# Mutations in a minibinder against a Sphingomonadales VOC family protein

The target is a VOC family protein from Sphingomonadales.

Target sequence: MQMFGNYVLHHVGVIFPTITDAEDFIALMNLAEDYRGRVDQWDCLCIFTKPASGAAIELVIPAGGPLQRFNKGAGGVHHYAYEVADIGLASRDCESRGMNMLLPAPIKGAGDFLCNFIAPLSLRGVQIELVQPIRS

Starting binder sequence: DKLLKKQLRQMKKEVSDAFDNGESLQKIEKMVVDFMKKVAAEHPTEGGEKAIHGLQKAILFSDNDDESLRDDLMEAFDNLLS

Backbone model:
């Protein structure tokens, strides 16, 4: 049985209303971009930084919809993503503990990983993502 | 396709009624999560995927209060039914 206390933090997801804000954040924090890509299911651009002293930052720039309205349109820290070896096993463990997984099955994230979320209200509104890296 | 839209209309009504009846946000979230499981099983199609993507966005990115979640869910259903 794996427990969340043993998972490694993979990234923190942060919503930025504009790409300029996201790029300014990267520059101000002296971070390095690793890669970027569109996430069609969320209608957004995601920029991942290289991990510096722990986890990457996923900068999420929405094109509209609920993402754009998050935190009254101001953006901000949205989710914490934890790396798991087997997202199927981790998802079943979450469900056995009374949490609900948001999606019926994992999906591909912005990078080379599978992901799913715990339905936020299972965790009192905290957005937690499970991430399984895809080996290639 | 026509069956999925019928199911979406029915779920939209059930969710709206749950809000009107003052059911907890946690229960409403579970209703929608369970519905997405049903859609995945019964509609393994582009339309089913689109429905799941729209509903997950409403849940994942809404603020955690009645007005925000209701507005985002109703918008998601309306877009899928348009």

All structures and binding effects described here are predicted by computation, and none is measured in a laboratory.

## Round 1

In the starting binder, which is the first reference, mutating isoleucine 52 to methionine and phenylalanine 61 to methionine reduces predicted binding. Both lie in helix 3. Met52 keeps the contact with target Pro104. Phe61 fits among target Ile15, Trp42, Pro66, Leu67 and His78, whereas Met61 misses Ile15 and His78. A flexible chain probably fills this largely hydrophobic pocket less well than a ring.

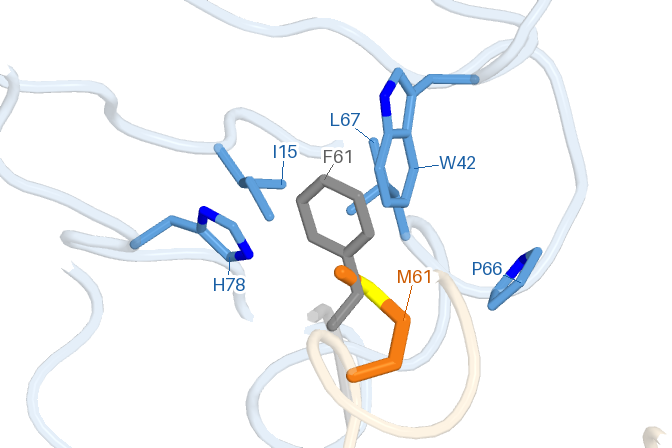
Phenylalanine 61 to methionine near target Ile15, Trp42 and His78, with the old side chain gray, the new one orange and target residues blue. These views use one predicted model apiece and draw its polar contacts as dashes; only those that persist from model to model count as bonds in the text.

## Round 2

Lysine 37 to tyrosine with lysine 57 to leucine leaves predicted binding unchanged. Lys37, in helix 2, only grazes the target, while Tyr37 lies against target Leu103 and Pro104 and hydrogen-bonds to the backbone of Met101 and Leu103. Leu57 keeps target Trp42 but loses Leu67, and binder Gln56 loses its hydrogen bond to Trp42. Gains and losses may cancel, and neither mutation is kept.

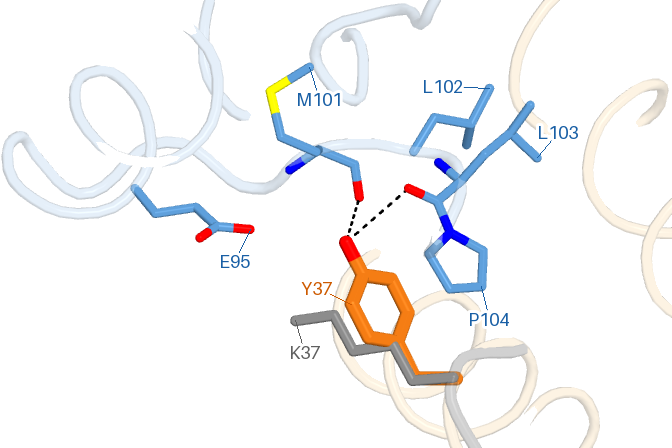
Lysine 37 to tyrosine near target Met101, Leu103 and Pro104.

## Round 3

Predicted affinity is lower with leucine 60 to tyrosine and glutamate 75 to tyrosine. Tyr60 gives up target Trp42 but reaches His79, Pro120 and Gln127. In helix 4, Tyr75 cannot replace the salt bridge from Glu75 to target Arg69. The cost could come from that loss or from placing a hydroxyl in a partly hydrophobic pocket.

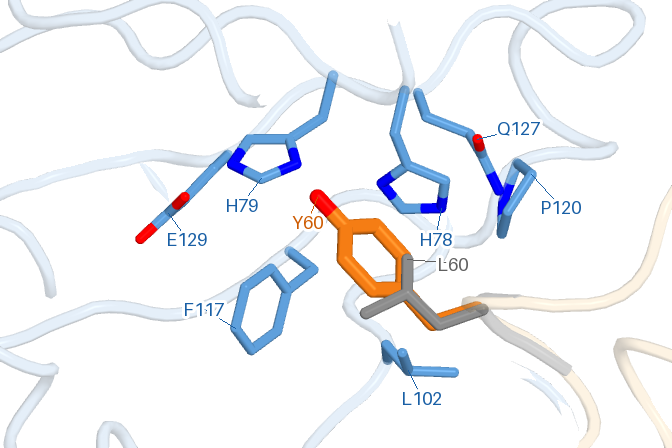
Leucine 60 to tyrosine among target His78, His79, Phe117 and Gln127.

## Round 4

With leucine 25 to arginine and phenylalanine 61 to leucine, the binder is predicted to bind far more weakly. Arg25, in helix 2, meets target Leu121 more fully than Leu25 does. Leu61, however, keeps only target Pro66 and Leu67 from the phenylalanine's pocket, which suggests that hydrophobicity alone is not enough there.

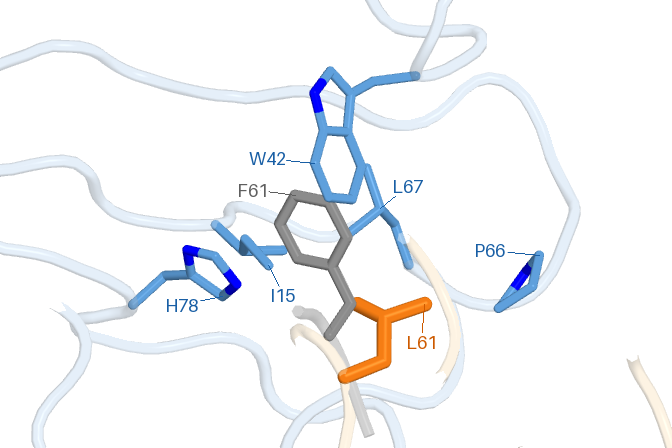
Phenylalanine 61 to leucine near target Trp42, Pro66 and Leu67.

## Round 5

Leucine 25 to serine plus glutamate 29 to glutamine is expected to reduce affinity. Position 25 stays marginal. Glu29, in helix 2, rests on target Ala119, Pro120 and Leu121 and hydrogen-bonds to the backbone of Leu121 and Ser122. Gln29 loses Pro120 and the Ser122 bond, plausibly because a carboxylate is the better partner for neighbouring backbone NH groups.

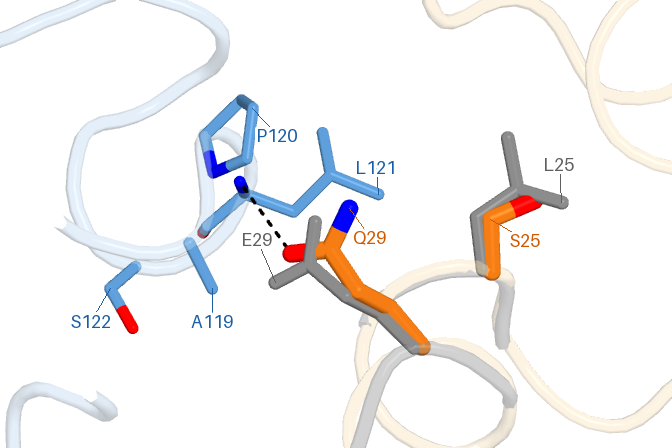
Glutamate 29 to glutamine and leucine 25 to serine beside target Ala119 to Ser122.

## Round 6

Mutating methionine 36 to isoleucine and isoleucine 59 to aspartate lowers predicted affinity. Ile36, in helix 2, keeps target Pro104 but no longer reaches Leu102. Asp59, in helix 3, loses target Pro120 and sets a charge against Leu102. The likely penalty is shielding that carboxylate from water without giving it a polar partner.

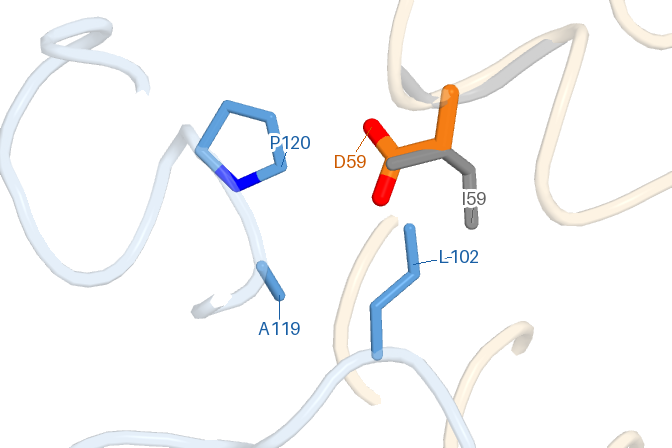
Isoleucine 59 to aspartate near target Leu102 and Pro120.

## Round 7

Glutamate 29 to aspartate with phenylalanine 61 to leucine sharply reduces predicted binding. No reliable bound arrangement emerges, so the new contacts cannot be described. Shortening both the backbone-binding carboxylate and the pocket-filling side chain may weaken two anchors at once.

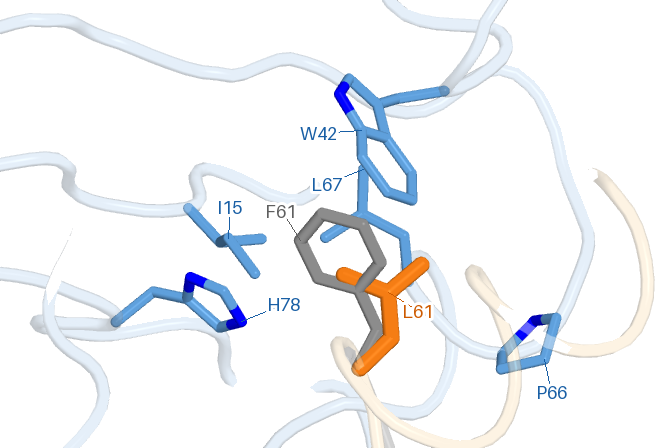
Phenylalanine 61 to leucine with target Ile15, Trp42, Pro66, Leu67 and His78.

## Round 8

Alanine 40 to valine and phenylalanine 61 to tyrosine give a much lower predicted affinity. Val40, in helix 2, still touches target Pro104. Tyr61 is aromatic yet loses target Ile15 and His78, and binder Met36 and Gln56 both leave target Leu102. The pocket may have no room for a hydroxyl, although the bulkier valine could also contribute.

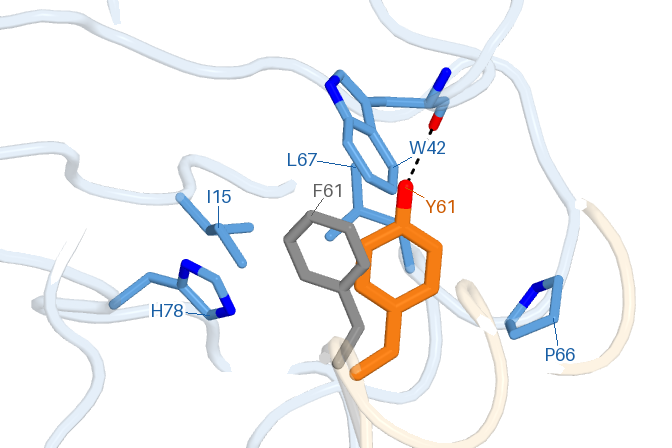
Phenylalanine 61 to tyrosine near target Ile15, Trp42 and His78.

## Round 9

The design with glutamate 29 to arginine and aspartate 63 to serine is predicted to bind far more weakly. Its position on the target is too uncertain to assign contacts. In the reference, both residues hydrogen-bond to the target backbone, with Asp63 reaching Asn71 from a binder loop. Arginine reverses the charge at position 29 and probably cannot reproduce the glutamate's bonds.

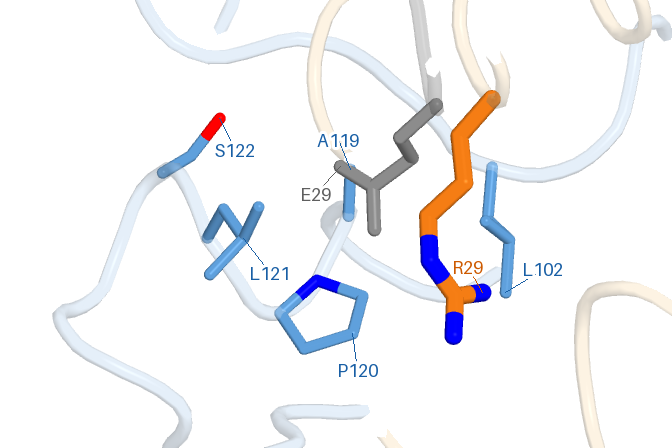
Glutamate 29 to arginine near target Pro120, Leu121 and Ser122.

## Round 10

Leucine 25 to alanine with phenylalanine 61 to leucine is expected to reduce affinity greatly. Ala25, like Leu25, only brushes target Leu121, and Leu61 again holds just target Pro66 and Leu67. The same large loss with three different partner mutations points to Leu61 as the likely cause.

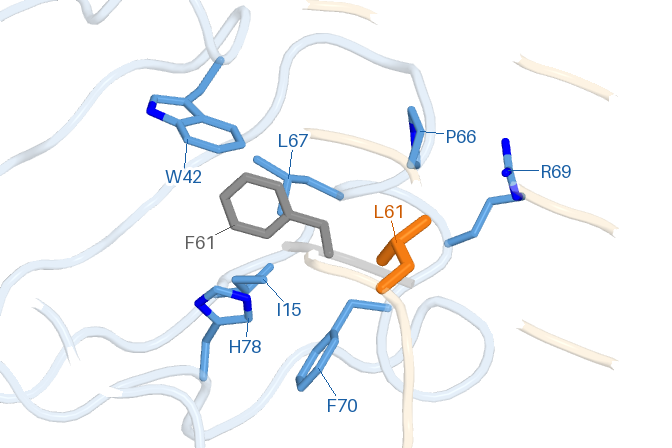
Phenylalanine 61 to leucine near target Pro66, Leu67 and Phe70.

## Round 11

Predicted binding is reduced by isoleucine 52 to phenylalanine with leucine 60 to lysine. Phe52 adds a contact with target Leu103. Lys60 gains hydrogen bonds to target Gln127 but no longer packs against His78, and binder Ala40 loses target Pro104. The new bonds may not repay the cost of a charge beside target Leu102 and Phe117.

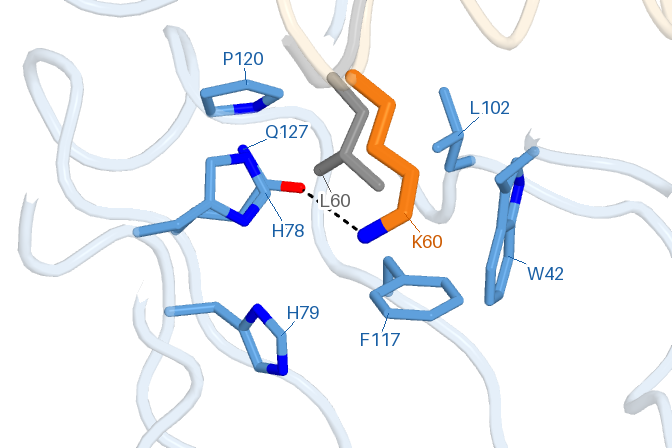
Leucine 60 to lysine among target His78, Leu102, Phe117 and Gln127.

## Round 12

Combining glutamate 29 to aspartate with methionine 36 to alanine lowers predicted affinity. Asp29 touches only target Leu121 and makes neither backbone hydrogen bond, apparently being too short. Ala36 loses target Leu102 and Pro104. New hydrogen bonds from binder Asp34 and Lys37 to target Asn100 do not appear to compensate.

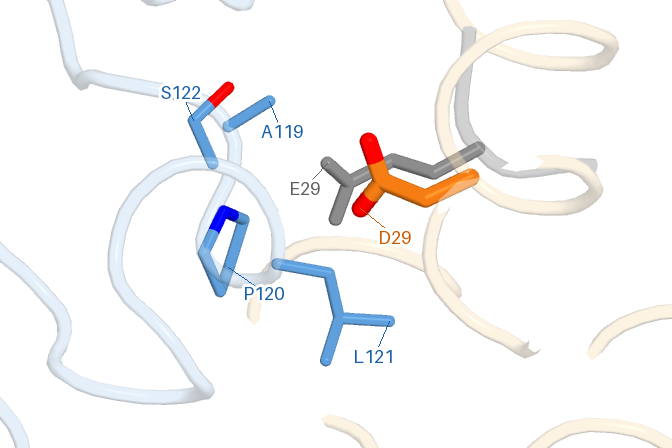
Glutamate 29 to aspartate beside target Ala119 to Ser122.

## Round 13

With glutamine 56 to lysine and phenylalanine 61 to methionine, the binder is predicted to bind more weakly. Lys56, in helix 3, keeps target Leu102 and Leu103 and lies against Trp42 instead of hydrogen-bonding to it. Met61 retains only target Pro66 and Leu67, so an underfilled pocket is again a plausible explanation.

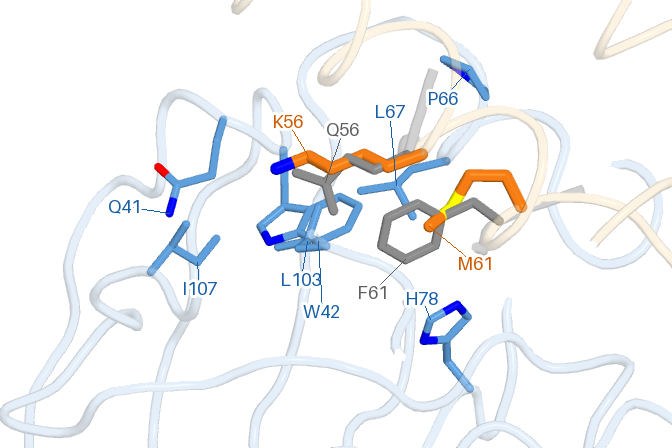
Phenylalanine 61 to methionine and glutamine 56 to lysine near target Trp42, Leu67 and Leu103.

## Round 14

Phenylalanine 61 to methionine with glutamate 75 to histidine reduces predicted binding. Met61 now touches only target Pro66 and Arg69. His75 lacks the salt bridge to target Arg69, and binder Asp63 loses its bond to target Asn71. All three designs with Met61 fare worse, which implicates the missing ring. The starting binder is still the reference.

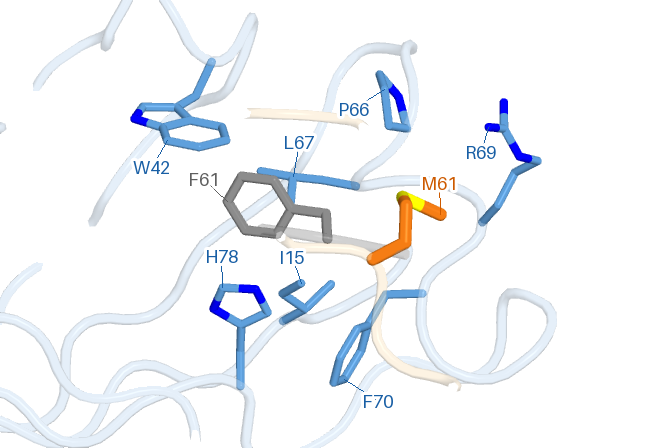
Phenylalanine 61 to methionine near target Pro66, Leu67 and Arg69.

## Round 15

Lysine 57 to alanine with leucine 60 to phenylalanine improves predicted binding. Ala57 largely withdraws from target Trp42 and Leu67. Phe60 loses target Trp42, keeps His78, Leu102 and Phe117, and adds His79, Pro120, Gln127 and Ile128. Its backbone bonds to Gln127 as well as His78, although binder Phe61 loses target Ile15.

The ring at position 60 probably fills this second pocket better than leucine, without tyrosine's hydroxyl or lysine's charge, but the smaller residue at 57 may also help. Both mutations enter the new reference.

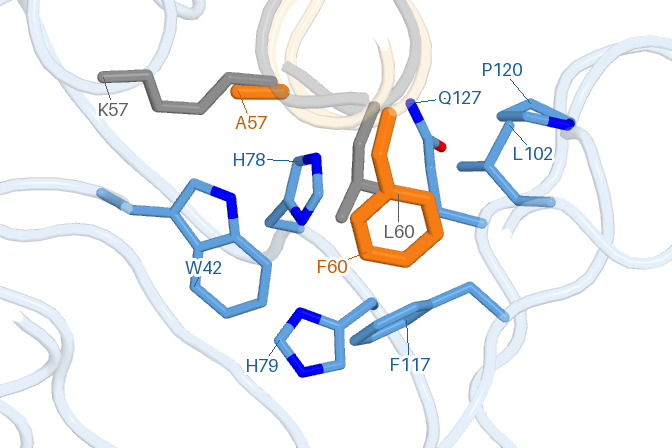
Leucine 60 to phenylalanine and lysine 57 to alanine near target Trp42, His78, Phe117 and Gln127.

## Round 16

Predicted binding is unchanged by histidine 53 to phenylalanine with isoleucine 59 to leucine. Phe53, in helix 3, keeps target Gln41 and Ile107 and adds Leu103. Leu59 keeps target Leu102 but loses Pro120. These small hydrophobic exchanges seem to balance, and the reference stays as it is.

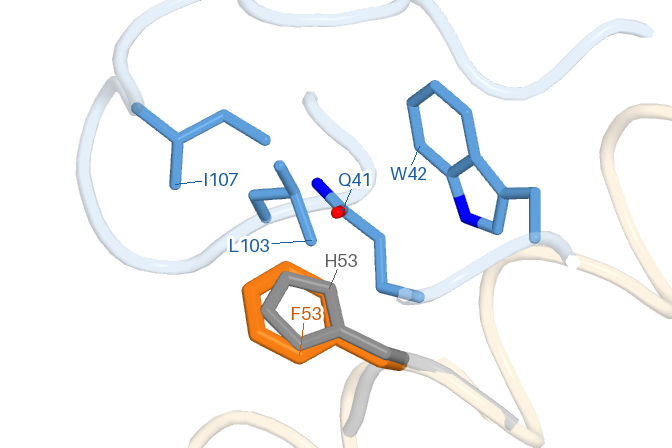
Histidine 53 to phenylalanine near target Gln41, Leu103 and Ile107.

## Round 17

Alanine 58 to methionine with isoleucine 59 to valine gives a far lower predicted affinity. Ala58 grazes target Pro66, Met58 makes no lasting contact, and Val59 keeps both Leu102 and Pro120. These contacts do not explain so large a drop. Binder Phe60 loses its backbone bond to target His78, so helix 3 may sit differently.

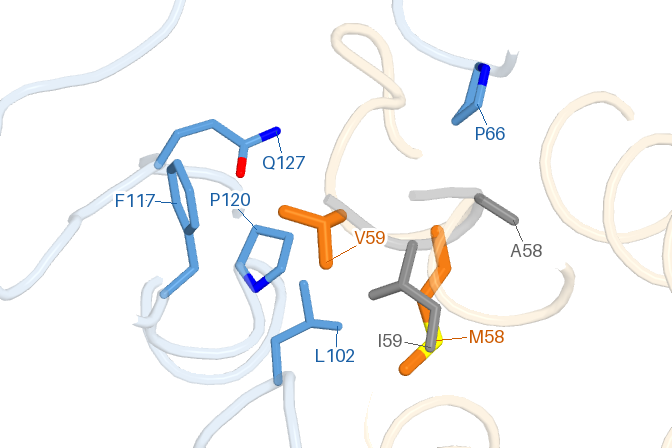
Isoleucine 59 to valine and alanine 58 to methionine near target Pro66, Leu102 and Pro120.

## Round 18

Glutamine 56 to glycine with isoleucine 59 to leucine is expected to enhance affinity. Gly56 gives up the hydrogen bond to target Trp42 and most of the glutamine's packing, while Leu59 touches only target Leu102. Binder Ala57 now rests on Trp42 and Phe61 regains target Ile15, though Phe60 loses its backbone bond to target Gln127.

Removing the side chain at 56 may let helix 3 settle more snugly. Leu59 brings no net gain in round 16, which hints that the glycine matters, but neither is tested alone. Both are carried into the reference.

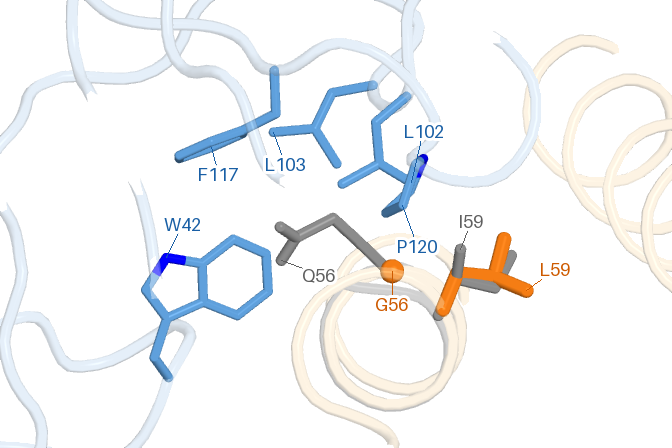
Glutamine 56 to glycine and isoleucine 59 to leucine near target Trp42, Leu102 and Phe117.

## Round 19

Isoleucine 52 to valine with glutamate 75 to histidine leaves predicted affinity about the same. Val52 still touches target Pro104, while His75 only brushes target Arg69. The salt bridge therefore appears dispensable here, which shifts suspicion in rounds 3 and 14 toward Tyr60 and Met61. Neither mutation is kept.

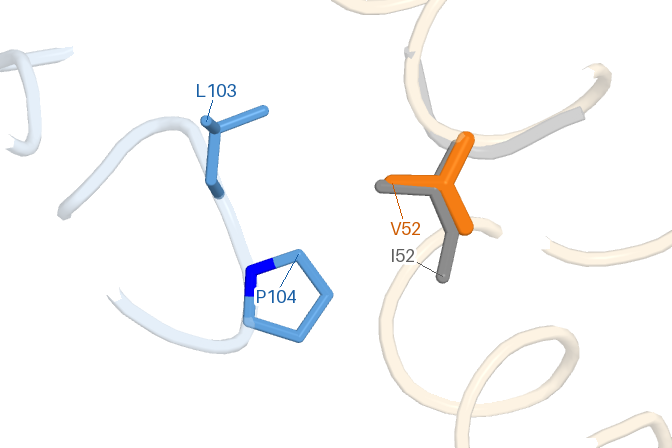
Isoleucine 52 to valine near target Leu103 and Pro104.

## The final design

The best design is the reference from round 18, carrying Gly56, Ala57, Leu59 and Phe60. It is predicted to bind far more tightly than the starting binder, with a confidently modelled interface.

Final binder sequence: DKLLKKQLRQMKKEVSDAFDNGESLQKIEKMVVDFMKKVAAEHPTEGGEKAIHGLGAALFFSDNDDESLRDDLMEAFDNLLS

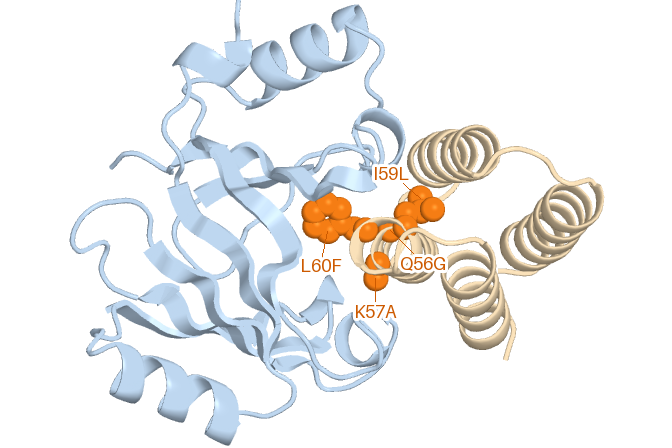
The final complex, with the target pale blue, the binder pale orange and side chains that differ from the start as orange spheres.

## What the target wants from a binder

The predictions favor two adjacent phenylalanines on binder helix 3. Phe60 fills the pocket around target His78, His79, Leu102 and Phe117, and Phe61 fills the one around Ile15, Trp42, Pro66 and Leu67. Designs with tyrosine or lysine at 60, or methionine, leucine or tyrosine at 61, all have lower predicted affinity. Because mutations come in pairs, each single preference is an inference.

Binder position 29 favors glutamate, whose length and charge seem suited to the backbone of target Leu121 and Ser122. Glutamine, aspartate and arginine appear only in designs predicted to bind more weakly. The best design also has small residues at 56 and 57, near target Trp42, and leucine at 59 against target Leu102. Aspartate at 59 and the pairing of Met58 with Val59 are disfavored.

Around this core, the final binder keeps Ala40 and Ile52 on target Pro104, Asp63 and Asn64 bonded to the target backbone, and Asp72 and Glu75 paired with target Arg69, although Glu75 seems replaceable. Overall, the predictions favor well-fitted, nonpolar rings in the two pockets and little bulk beside them over simply adding contacts.